The binder covers a largely looped surface on a DUF488 domain-containing protein from Dysgonomonas. Leucines and tryptophans lie here among charged side chains, with a helix carrying acidic residues alongside.

Target sequence: MTEIRLKRVYDEFDESDGYRILIDRLWPRGIKKESLKLDLWDKDIAPSTELRKWFHSDQSGNWNEFVVRYIAELRATNALPELVENIRGKKTITLLYGAKDPEHNQAVVLKDELKKRVDPV

Starting binder, a nanobody of 119 residues: QLQLQESGPGLVKPSETLSLTCTVSGGSKGISNFWWGWIRQPPGKGLEWIGHILGDLGSKYEPSLENRVTISVDTSKNQFSLKLSSVTAADTAVYYCARITALLRFDHRGQGTLVTVSS

Predicted complex (target, then binder):
Amino acid sequence: MTEIRLKRVYDEFDESDGYRILIDRLWPRGIKKESLKLDLWDKDIAPSTELRKWFHSDQSGNWNEFVVRYIAELRATNALPELVENIRGKKTITLLYGAKDPEHNQAVVLKDELKKRVDPV
Amino acid sequence: QLQLQESGPGLVKPSETLSLTCTVSGGSKGISNFWWGWIRQPPGKGLEWIGHILGDLGSKYEPSLENRVTISVDTSKNQFSLKLSSVTAADTAVYYCARITALLRFDHRGQGTLVTVSS
Repeated sequence: MTEIRLKRVYDEFDESDGYRILIDRLWPRGIKKESLKLDLWDKDIAPSTELRKWFHSDQSGNWNEFVVRYIAELRATNALPELVENIRGKKTITLLYGAKDPEHNQAVVLKDELKKRVDPV
Repeated sequence: QLQLQESGPGLVKPSETLSLTCTVSGGSKGISNFWWGWIRQPPGKGLEWIGHILGDLGSKYEPSLENRVTISVDTSKNQFSLKLSSVTAADTAVYYCARITALLRFDHRGQGTLVTVSS
């Protein structure tokens, strides 16, 4: 059973985070490359640049459509199956994201999609 | 299954450039998604870190080697490389390529290749 955690990339590193995966397409602002302890930078799992820019133009108004469009992107490529393969057998993974809103960001959507594939009912 | 294999000349003349390539195969993500590094073990000594790189973010090198070392990535060939210029006998060692974890350890390492600096 894999535990999937979410953490802002600016929050403190903890050894209990397990396998640490950055899921933003762009490197986080204000973090030097040597300062972020991560195991995998999965740029391909992030929302497309166009979807990200559209979402950020009106985050509150665009959230429900963002969820639908991001899930469609995840299912249209090999990025999600490849991520599932990479994390298979790991006890704990932590998805690192830069967004300020802890409830309306891509990590929430991705966690749900990963749990369906890593821990099938 | 992830595999790393070092390749390159086993003999290099003093003052010339040591050049090694690491070929990465069997992984589920591309080479630019991880930290990659080079380490070496001179005869009768412990392991020495040379440097590491993450995709196009750039590299960090051991300060005493910084002026002689370049690590680069070729994503199209799934390879990364080491160039160490102006070699001397002190650069004779077994060279290993490796993937670097969040704790700055290596979780996968090649089997190593001996490079001898000799005239």

All structures and binding outcomes here are computed, and none is measured. Numbering is sequential along each chain and follows no antibody scheme.

The nanobody uses its three binding loops, the CDRs. At the start, CDR1 lies along target residues L40 to D42 and reaches the helix around E82. CDR2 meets target W27, K33 and W41, while CDR3 meets target F13 and K37 to D39. Each design is made from, and compared with, the best so far, called the parent sequence.

## Design 1: S32K

The CDR1 substitution S32K is predicted to weaken binding greatly. Binder S32 only grazes target K43, and with lysine in its place no reliable binding pose emerges. Repulsion between neighbouring positive charges is a plausible cause.

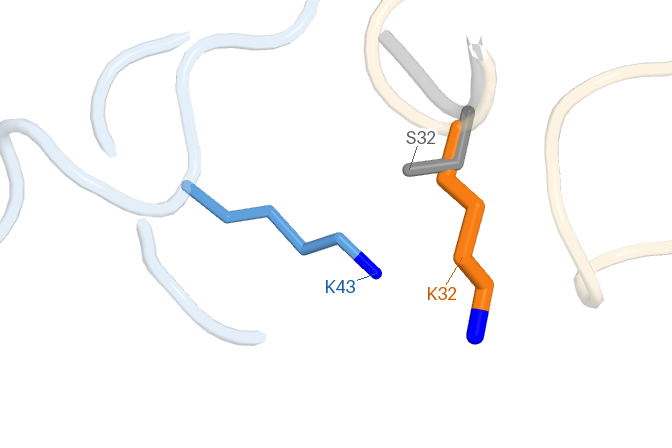
S32K beside target K43, with the old side chain gray, the new one orange and target residues blue. Throughout, dashed lines are the polar contacts of just the one model drawn; a bond that most other predictions lack is treated as absent in the text.

## Design 2: S28T/K29Q/L54P/L57D

In the S28T/K29Q/L54P/L57D variant, the predicted interaction is much weaker. Binder K29 normally forms a salt bridge with target D42, and both CDR2 leucines rest on target W27. Glutamine lacks the charge for that bridge, and aspartate is a poor partner for an aromatic ring. The variant has no dependable pose, and the blame cannot be divided.

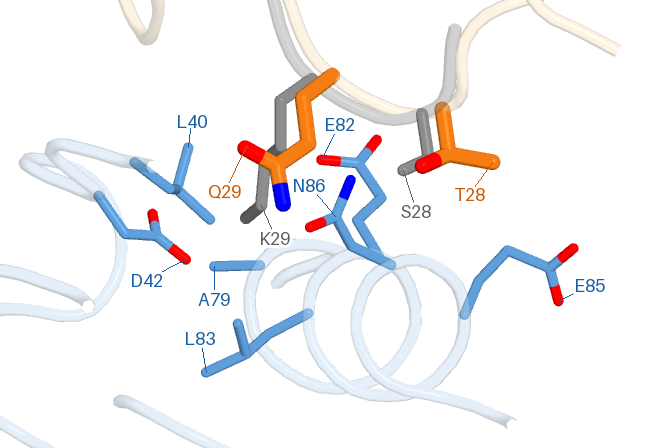
K29Q and S28T laid onto the parent's pose, near target L40, D42, E82 and E85.

## Design 3: G58Y

The G58Y variant is predicted to bind more tightly than the parent sequence. Glycine in CDR2 hardly reaches target K33, whereas tyrosine lies against target K33 and E34 and hydrogen-bonds to E34. The added contact seems to outweigh binder L57 leaving target W27. G58Y is carried forward.

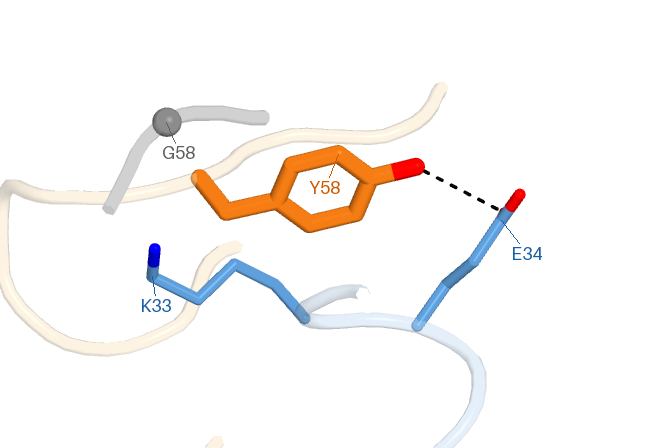
G58Y with target K33 and E34.

## Design 4: L104G

The CDR3 substitution L104G strengthens predicted binding. Neither leucine nor glycine keeps a steady hold on the target, so the contacts do not explain the gain. L104G joins G58Y in the parent sequence.

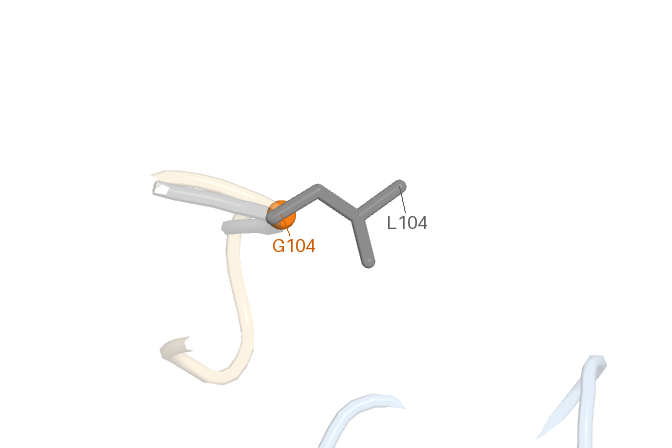
L104G, with no target residue near enough to draw.

## Design 5: L54F/L57I/I100V/A102S

In the L54F/L57I/I100V/A102S variant, the modelled interaction is greatly weakened. Binder S102 adds a hydrogen bond to target D39, and position 100 still has no steady partner. In CDR2, however, F54 loses the leucine's contact with target W27, and residue 57 shifts from target W41 to K33. Poorer cover of the tryptophans may cost more than the new bond returns.

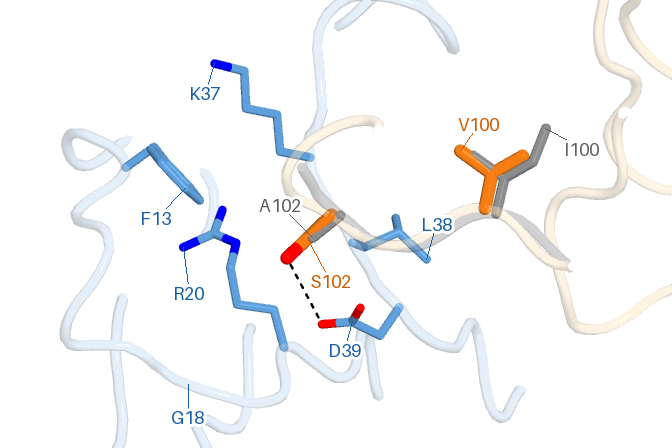
A102S and I100V near target R20, K37, L38 and D39.

## Design 6: Y58V

The Y58V variant is expected to bind less tightly than the parent sequence. Valine still meets target K33 and E34, but the hydrogen bond to E34 disappears, as does the contact of binder W35 with target K33. A small branched side chain probably covers these long residues less well than a ring.

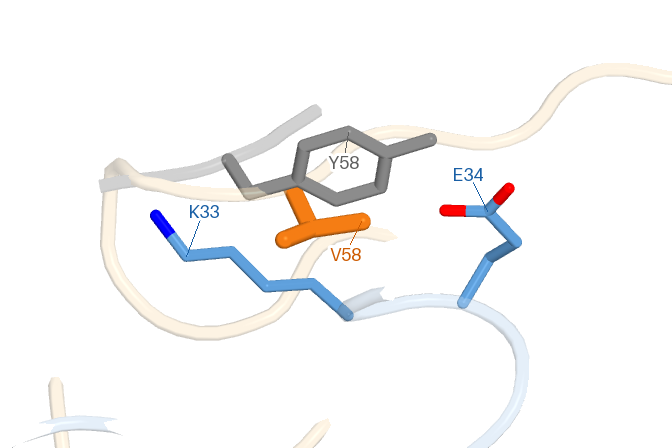
Y58V with target K33 and E34.

## Design 7: F34T

The CDR1 substitution F34T sharply weakens predicted binding. Phenylalanine sits against target L40, and with threonine the binder cannot be placed with confidence. The smaller, more polar side chain likely gives up an important hydrophobic contact.

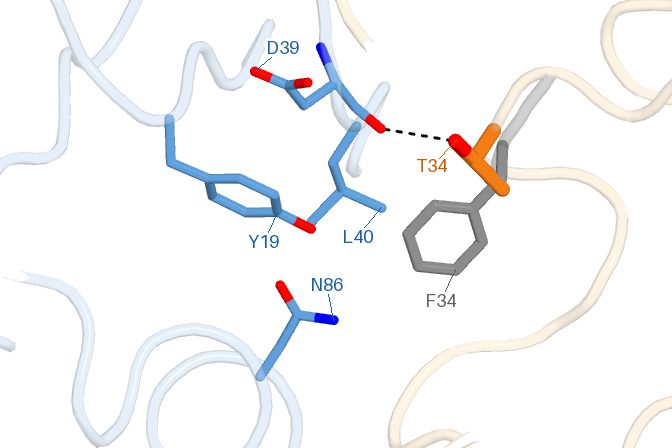
F34T among target Y19, D39, L40 and N86.

## Design 8: K29G/W35F/S59T/A102H

In the K29G/W35F/S59T/A102H variant, the computed interaction is far weaker, and the pose is uncertain. Glycine removes the side chain that bridges to target D42, while histidine adds bulk where binder A102 fits against target K37 and L38. Either could be costly, though neither is tested alone.

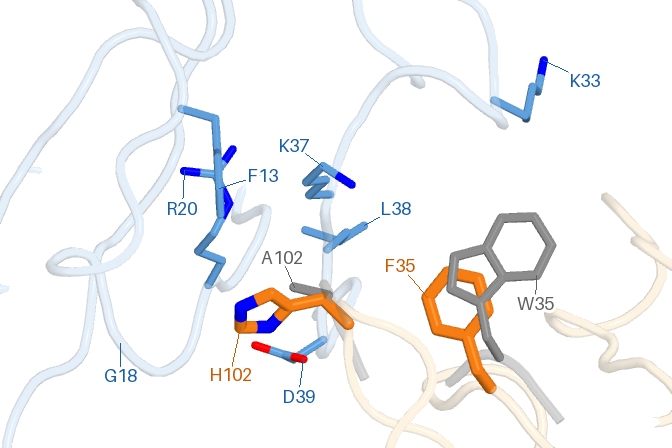
A102H and W35F near target K33, K37, L38 and D39.

## Design 9: S28A/K29F/F34M/Y58R

The S28A/K29F/F34M/Y58R variant is predicted to bind far less tightly than the parent sequence. No convincing complex forms. The binder loses the charge that pairs with target D42 and the ring that rests on target L40, and gains a positive charge near target K33. These may all contribute.

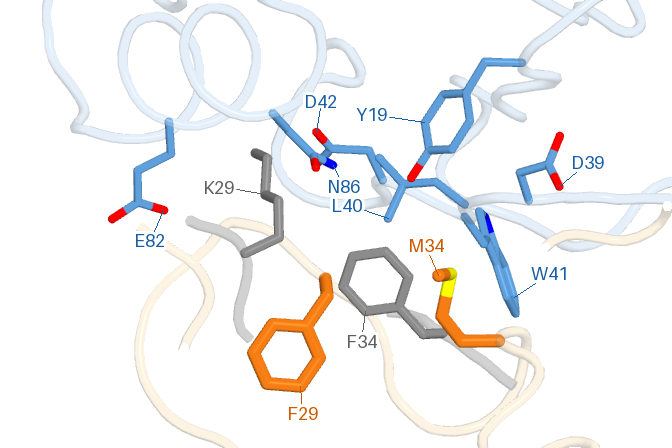
K29F and F34M near target L40, D42, E82 and N86.

## Design 10: L54R/T101K/A102Y/L103V

Together, L54R/T101K/A102Y/L103V in CDR2 and CDR3 severely weaken predicted binding and leave the pose unresolved. Arginine brings a charge to the leucine's place on target W27 and W41. Tyrosine may be too large for binder position 102, whose backbone hydrogen-bonds to target D39, and valine shortens the side chain reaching target F13.

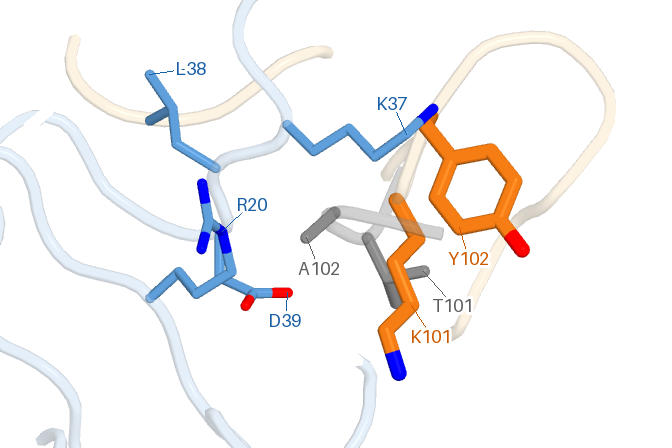
A102Y and T101K laid onto the parent's pose, with target R20, K37, L38 and D39.

## Design 11: L54Y

In the L54Y variant, the predicted interaction is greatly weakened. Leucine nestles against target W27 and W41, whereas tyrosine yields no trustworthy pose. The larger ring may lack room in this CDR2, which already carries Y58.

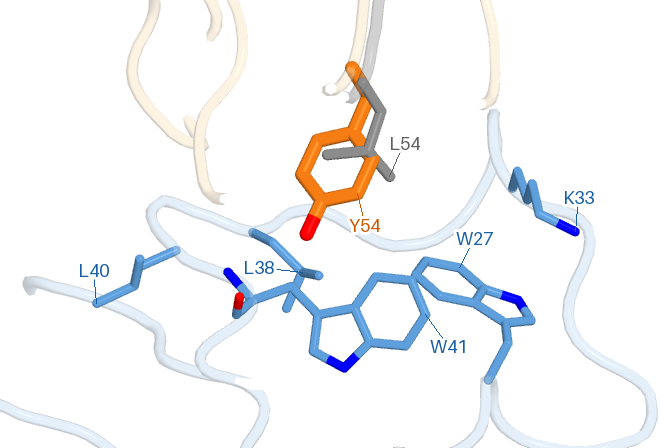
L54Y among target W27, K33, L38, L40 and W41.

## Design 12: N33D

The N33D variant is computed to bind much less tightly than the parent sequence. Aspartate keeps the backbone-to-backbone hydrogen bond with target W41 and gains a salt bridge with target K43. Its side chain, however, cannot donate the hydrogen bond that asparagine gives to the W41 backbone. Binder K29 also loses target L40, A79 and L83, which suggests that the new bridge comes at the expense of how CDR1 is seated.

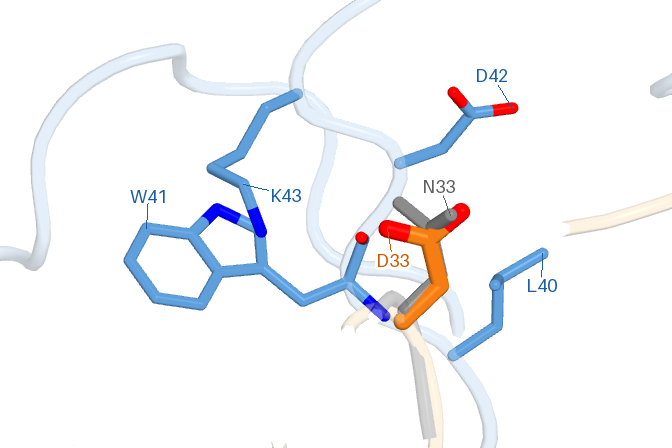
N33D with target L40, W41, D42 and K43.

## Design 13: S28I/N33F/Y58E/A102V

The substitutions S28I/N33F/Y58E/A102V, spread over all three CDRs, weaken modelled binding by a wide margin. The binder finds no clear placement. Phenylalanine cannot supply the side-chain hydrogen bond to target W41, and glutamate may be repelled by target E34, but the separate effects are unknown.

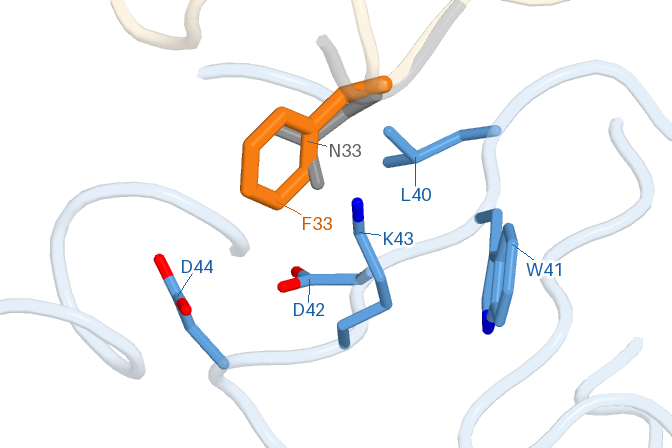
N33F beside target residues L40 to D44.

## Design 14: Y58W

In the Y58W variant, the predicted interaction is roughly preserved. Tryptophan covers target K33 and E34 without the hydrogen bond to E34. Since valine also lacks that bond and fares worse, a broad aromatic face appears to matter more than the hydroxyl. The parent sequence keeps Y58.

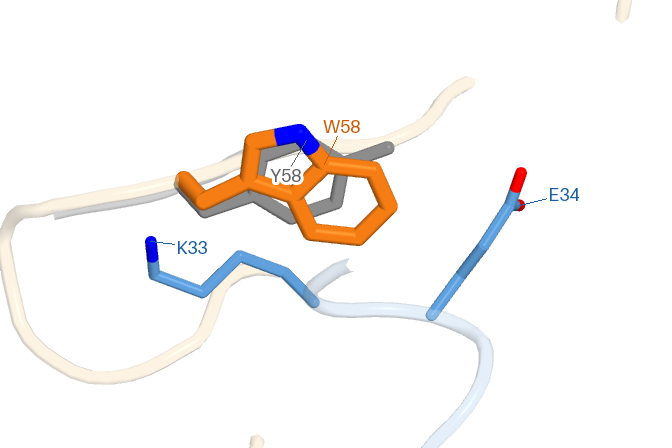
Y58W with target K33 and E34.

## Design 15: S32T/L54Y/Y58G/I100V

The S32T/L54Y/Y58G/I100V variant is predicted to bind more tightly than the parent sequence. Binder residue 54 leaves target W27 and W41 and, as tyrosine, takes over the K33 and E34 patch from binder Y58. Binder W35 moves from target K33 onto W27 and L38, and binder D56 gains a salt bridge with target K43. Binder N33 loses target L40, while T32 and V100 only brush the target.

L54Y alone is strongly unfavorable, so its effect depends on context. A reasonable inference is that tyrosines at 54 and 58 compete for one patch and glycine at 58 frees it, although no variant isolates that pair. All four substitutions are carried forward.

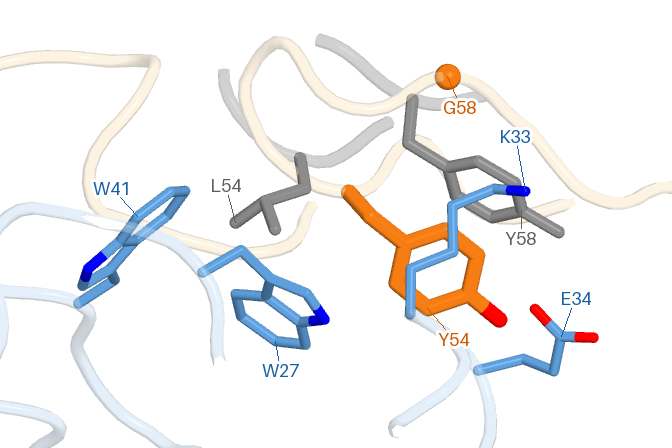
L54Y and Y58G with target W27, K33, E34 and W41.

## Design 16: Y54S/D56S/G58R/S59M

The CDR2 substitutions Y54S/D56S/G58R/S59M are expected to weaken binding greatly, and no reliable pose remains. The serines remove both the ring on target K33 and E34 and the charge paired with target K43. Arginine near target K33 may add repulsion.

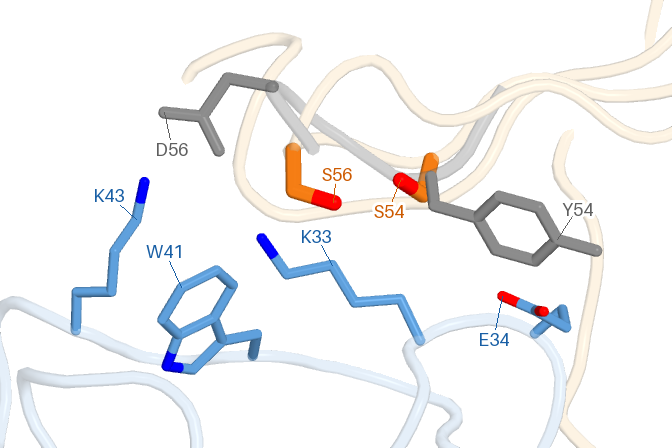
D56S and Y54S with target K33, E34, W41 and K43.

## Design 17: N33S/Y54W/D56S/V100T

In the N33S/Y54W/D56S/V100T variant, the modelled interaction is weakened. Binder S33 retains the hydrogen bonding to target W41, but W54 lies on target L38 to W41, away from K33 and E34. Binder S56 trades the bridge with target K43 for a backbone hydrogen bond to target K33.

Elsewhere, binder R99 and D107 gain polar links to target N86 and K90. Binder S28 loses target E85, and K29 loses target L40 and a salt bridge with E82. The new contacts apparently fail to repay these losses.

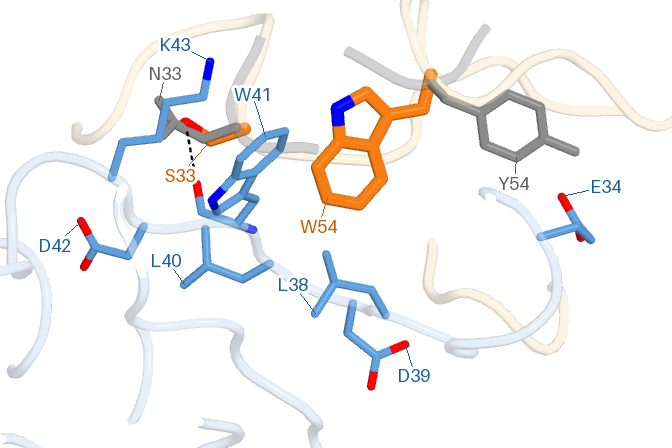
N33S and Y54W with target E34 and L38 to K43.

## Design 18: N33I/W35M/K60R/A102Y

The N33I/W35M/K60R/A102Y variant is predicted to bind far less tightly than the parent sequence, with no settled pose. Isoleucine has no side-chain donor for the target W41 backbone, and methionine replaces a ring resting on target W27, L38 and W41. Tyrosine may again overfill binder position 102. The cause cannot be narrowed to one substitution.

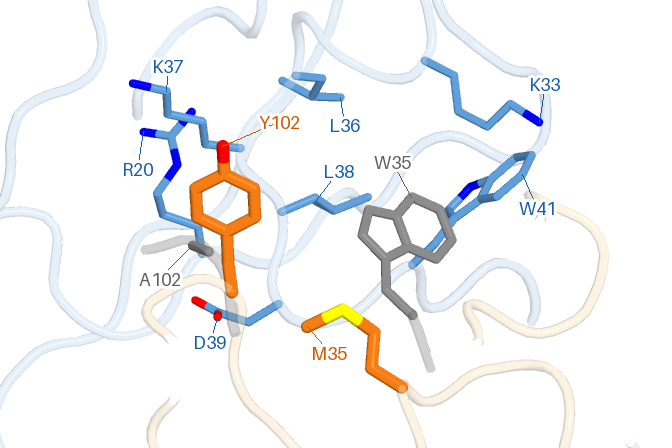
A102Y and W35M near target R20, K37, L38, D39 and W41.

## Design 19: S28G/T32H/Y54K/G58A

In CDR1 and CDR2, S28G/T32H/Y54K/G58A strongly weaken computed binding and leave the placement in doubt. Glycine removes the hydroxyl of binder S28, a residue that hydrogen-bonds to target N86 and the E82 backbone. Lysine replaces the ring beside target K33 with a like charge. Both are plausible contributors.

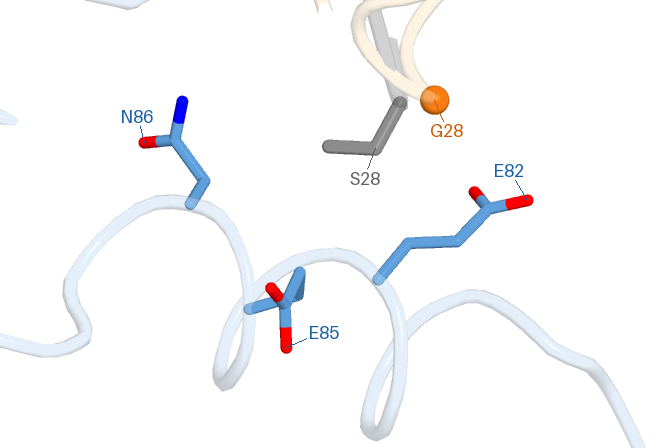
S28G with target E82, E85 and N86.

## What the predictions favor

Design 15 is the best overall and is predicted to bind far better than the start, with a confidently modelled interface. It differs from the start by S32T/L54Y/I100V/L104G, position 58 having returned to glycine.

Final sequence: QLQLQESGPGLVKPSETLSLTCTVSGGSKGITNFWWGWIRQPPGKGLEWIGHIYGDLGSKYEPSLENRVTISVDTSKNQFSLKLSSVTAADTAVYYCARVTALGRFDHRGQGTLVTVSS

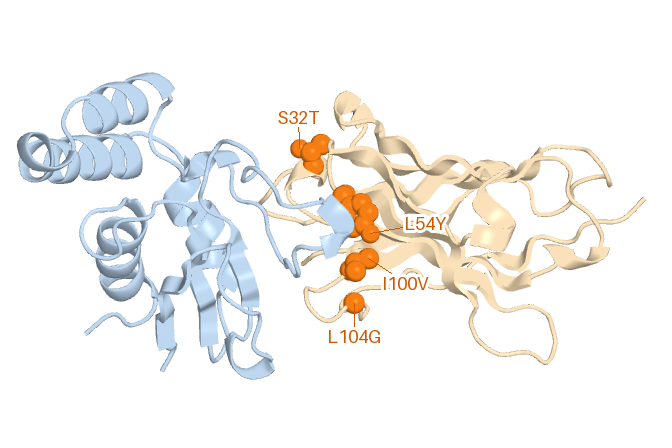
The whole final complex, with the target pale blue, the binder pale orange and side chains that differ from the start as orange spheres.

In CDR1, the predictions favor a large hydrophobic ring at 34 against target L40 and a small hydrogen-bond donor at 33 for the target W41 backbone. Single substitutions support both. Binder K29 pairs with target D42 and E82, S28 hydrogen-bonds to the target helix, and W35 covers target W27, L38 and W41, though these three are only ever changed alongside others.

In CDR2, they favor one aromatic ring on target K33 and E34, supplied from 58 or, in the best design, from 54 with glycine at 58. That design also sets an acidic residue at 56 against target K43 and a leucine at 57 on the target tryptophans. In CDR3, it keeps a small alanine at 102 beside target K37 to D39 and a leucine at 103 on target F13. Glycine is preferred to leucine at 104, for reasons the contacts leave open.

The predictions argue against lysine at binder position 32, aspartate at 33, threonine at 34, tyrosines at both 54 and 58 and, less certainly, bulk at 102. They also give little reason to add a salt bridge or hydrogen bond if it unsettles the packing around target W27, L40 and W41.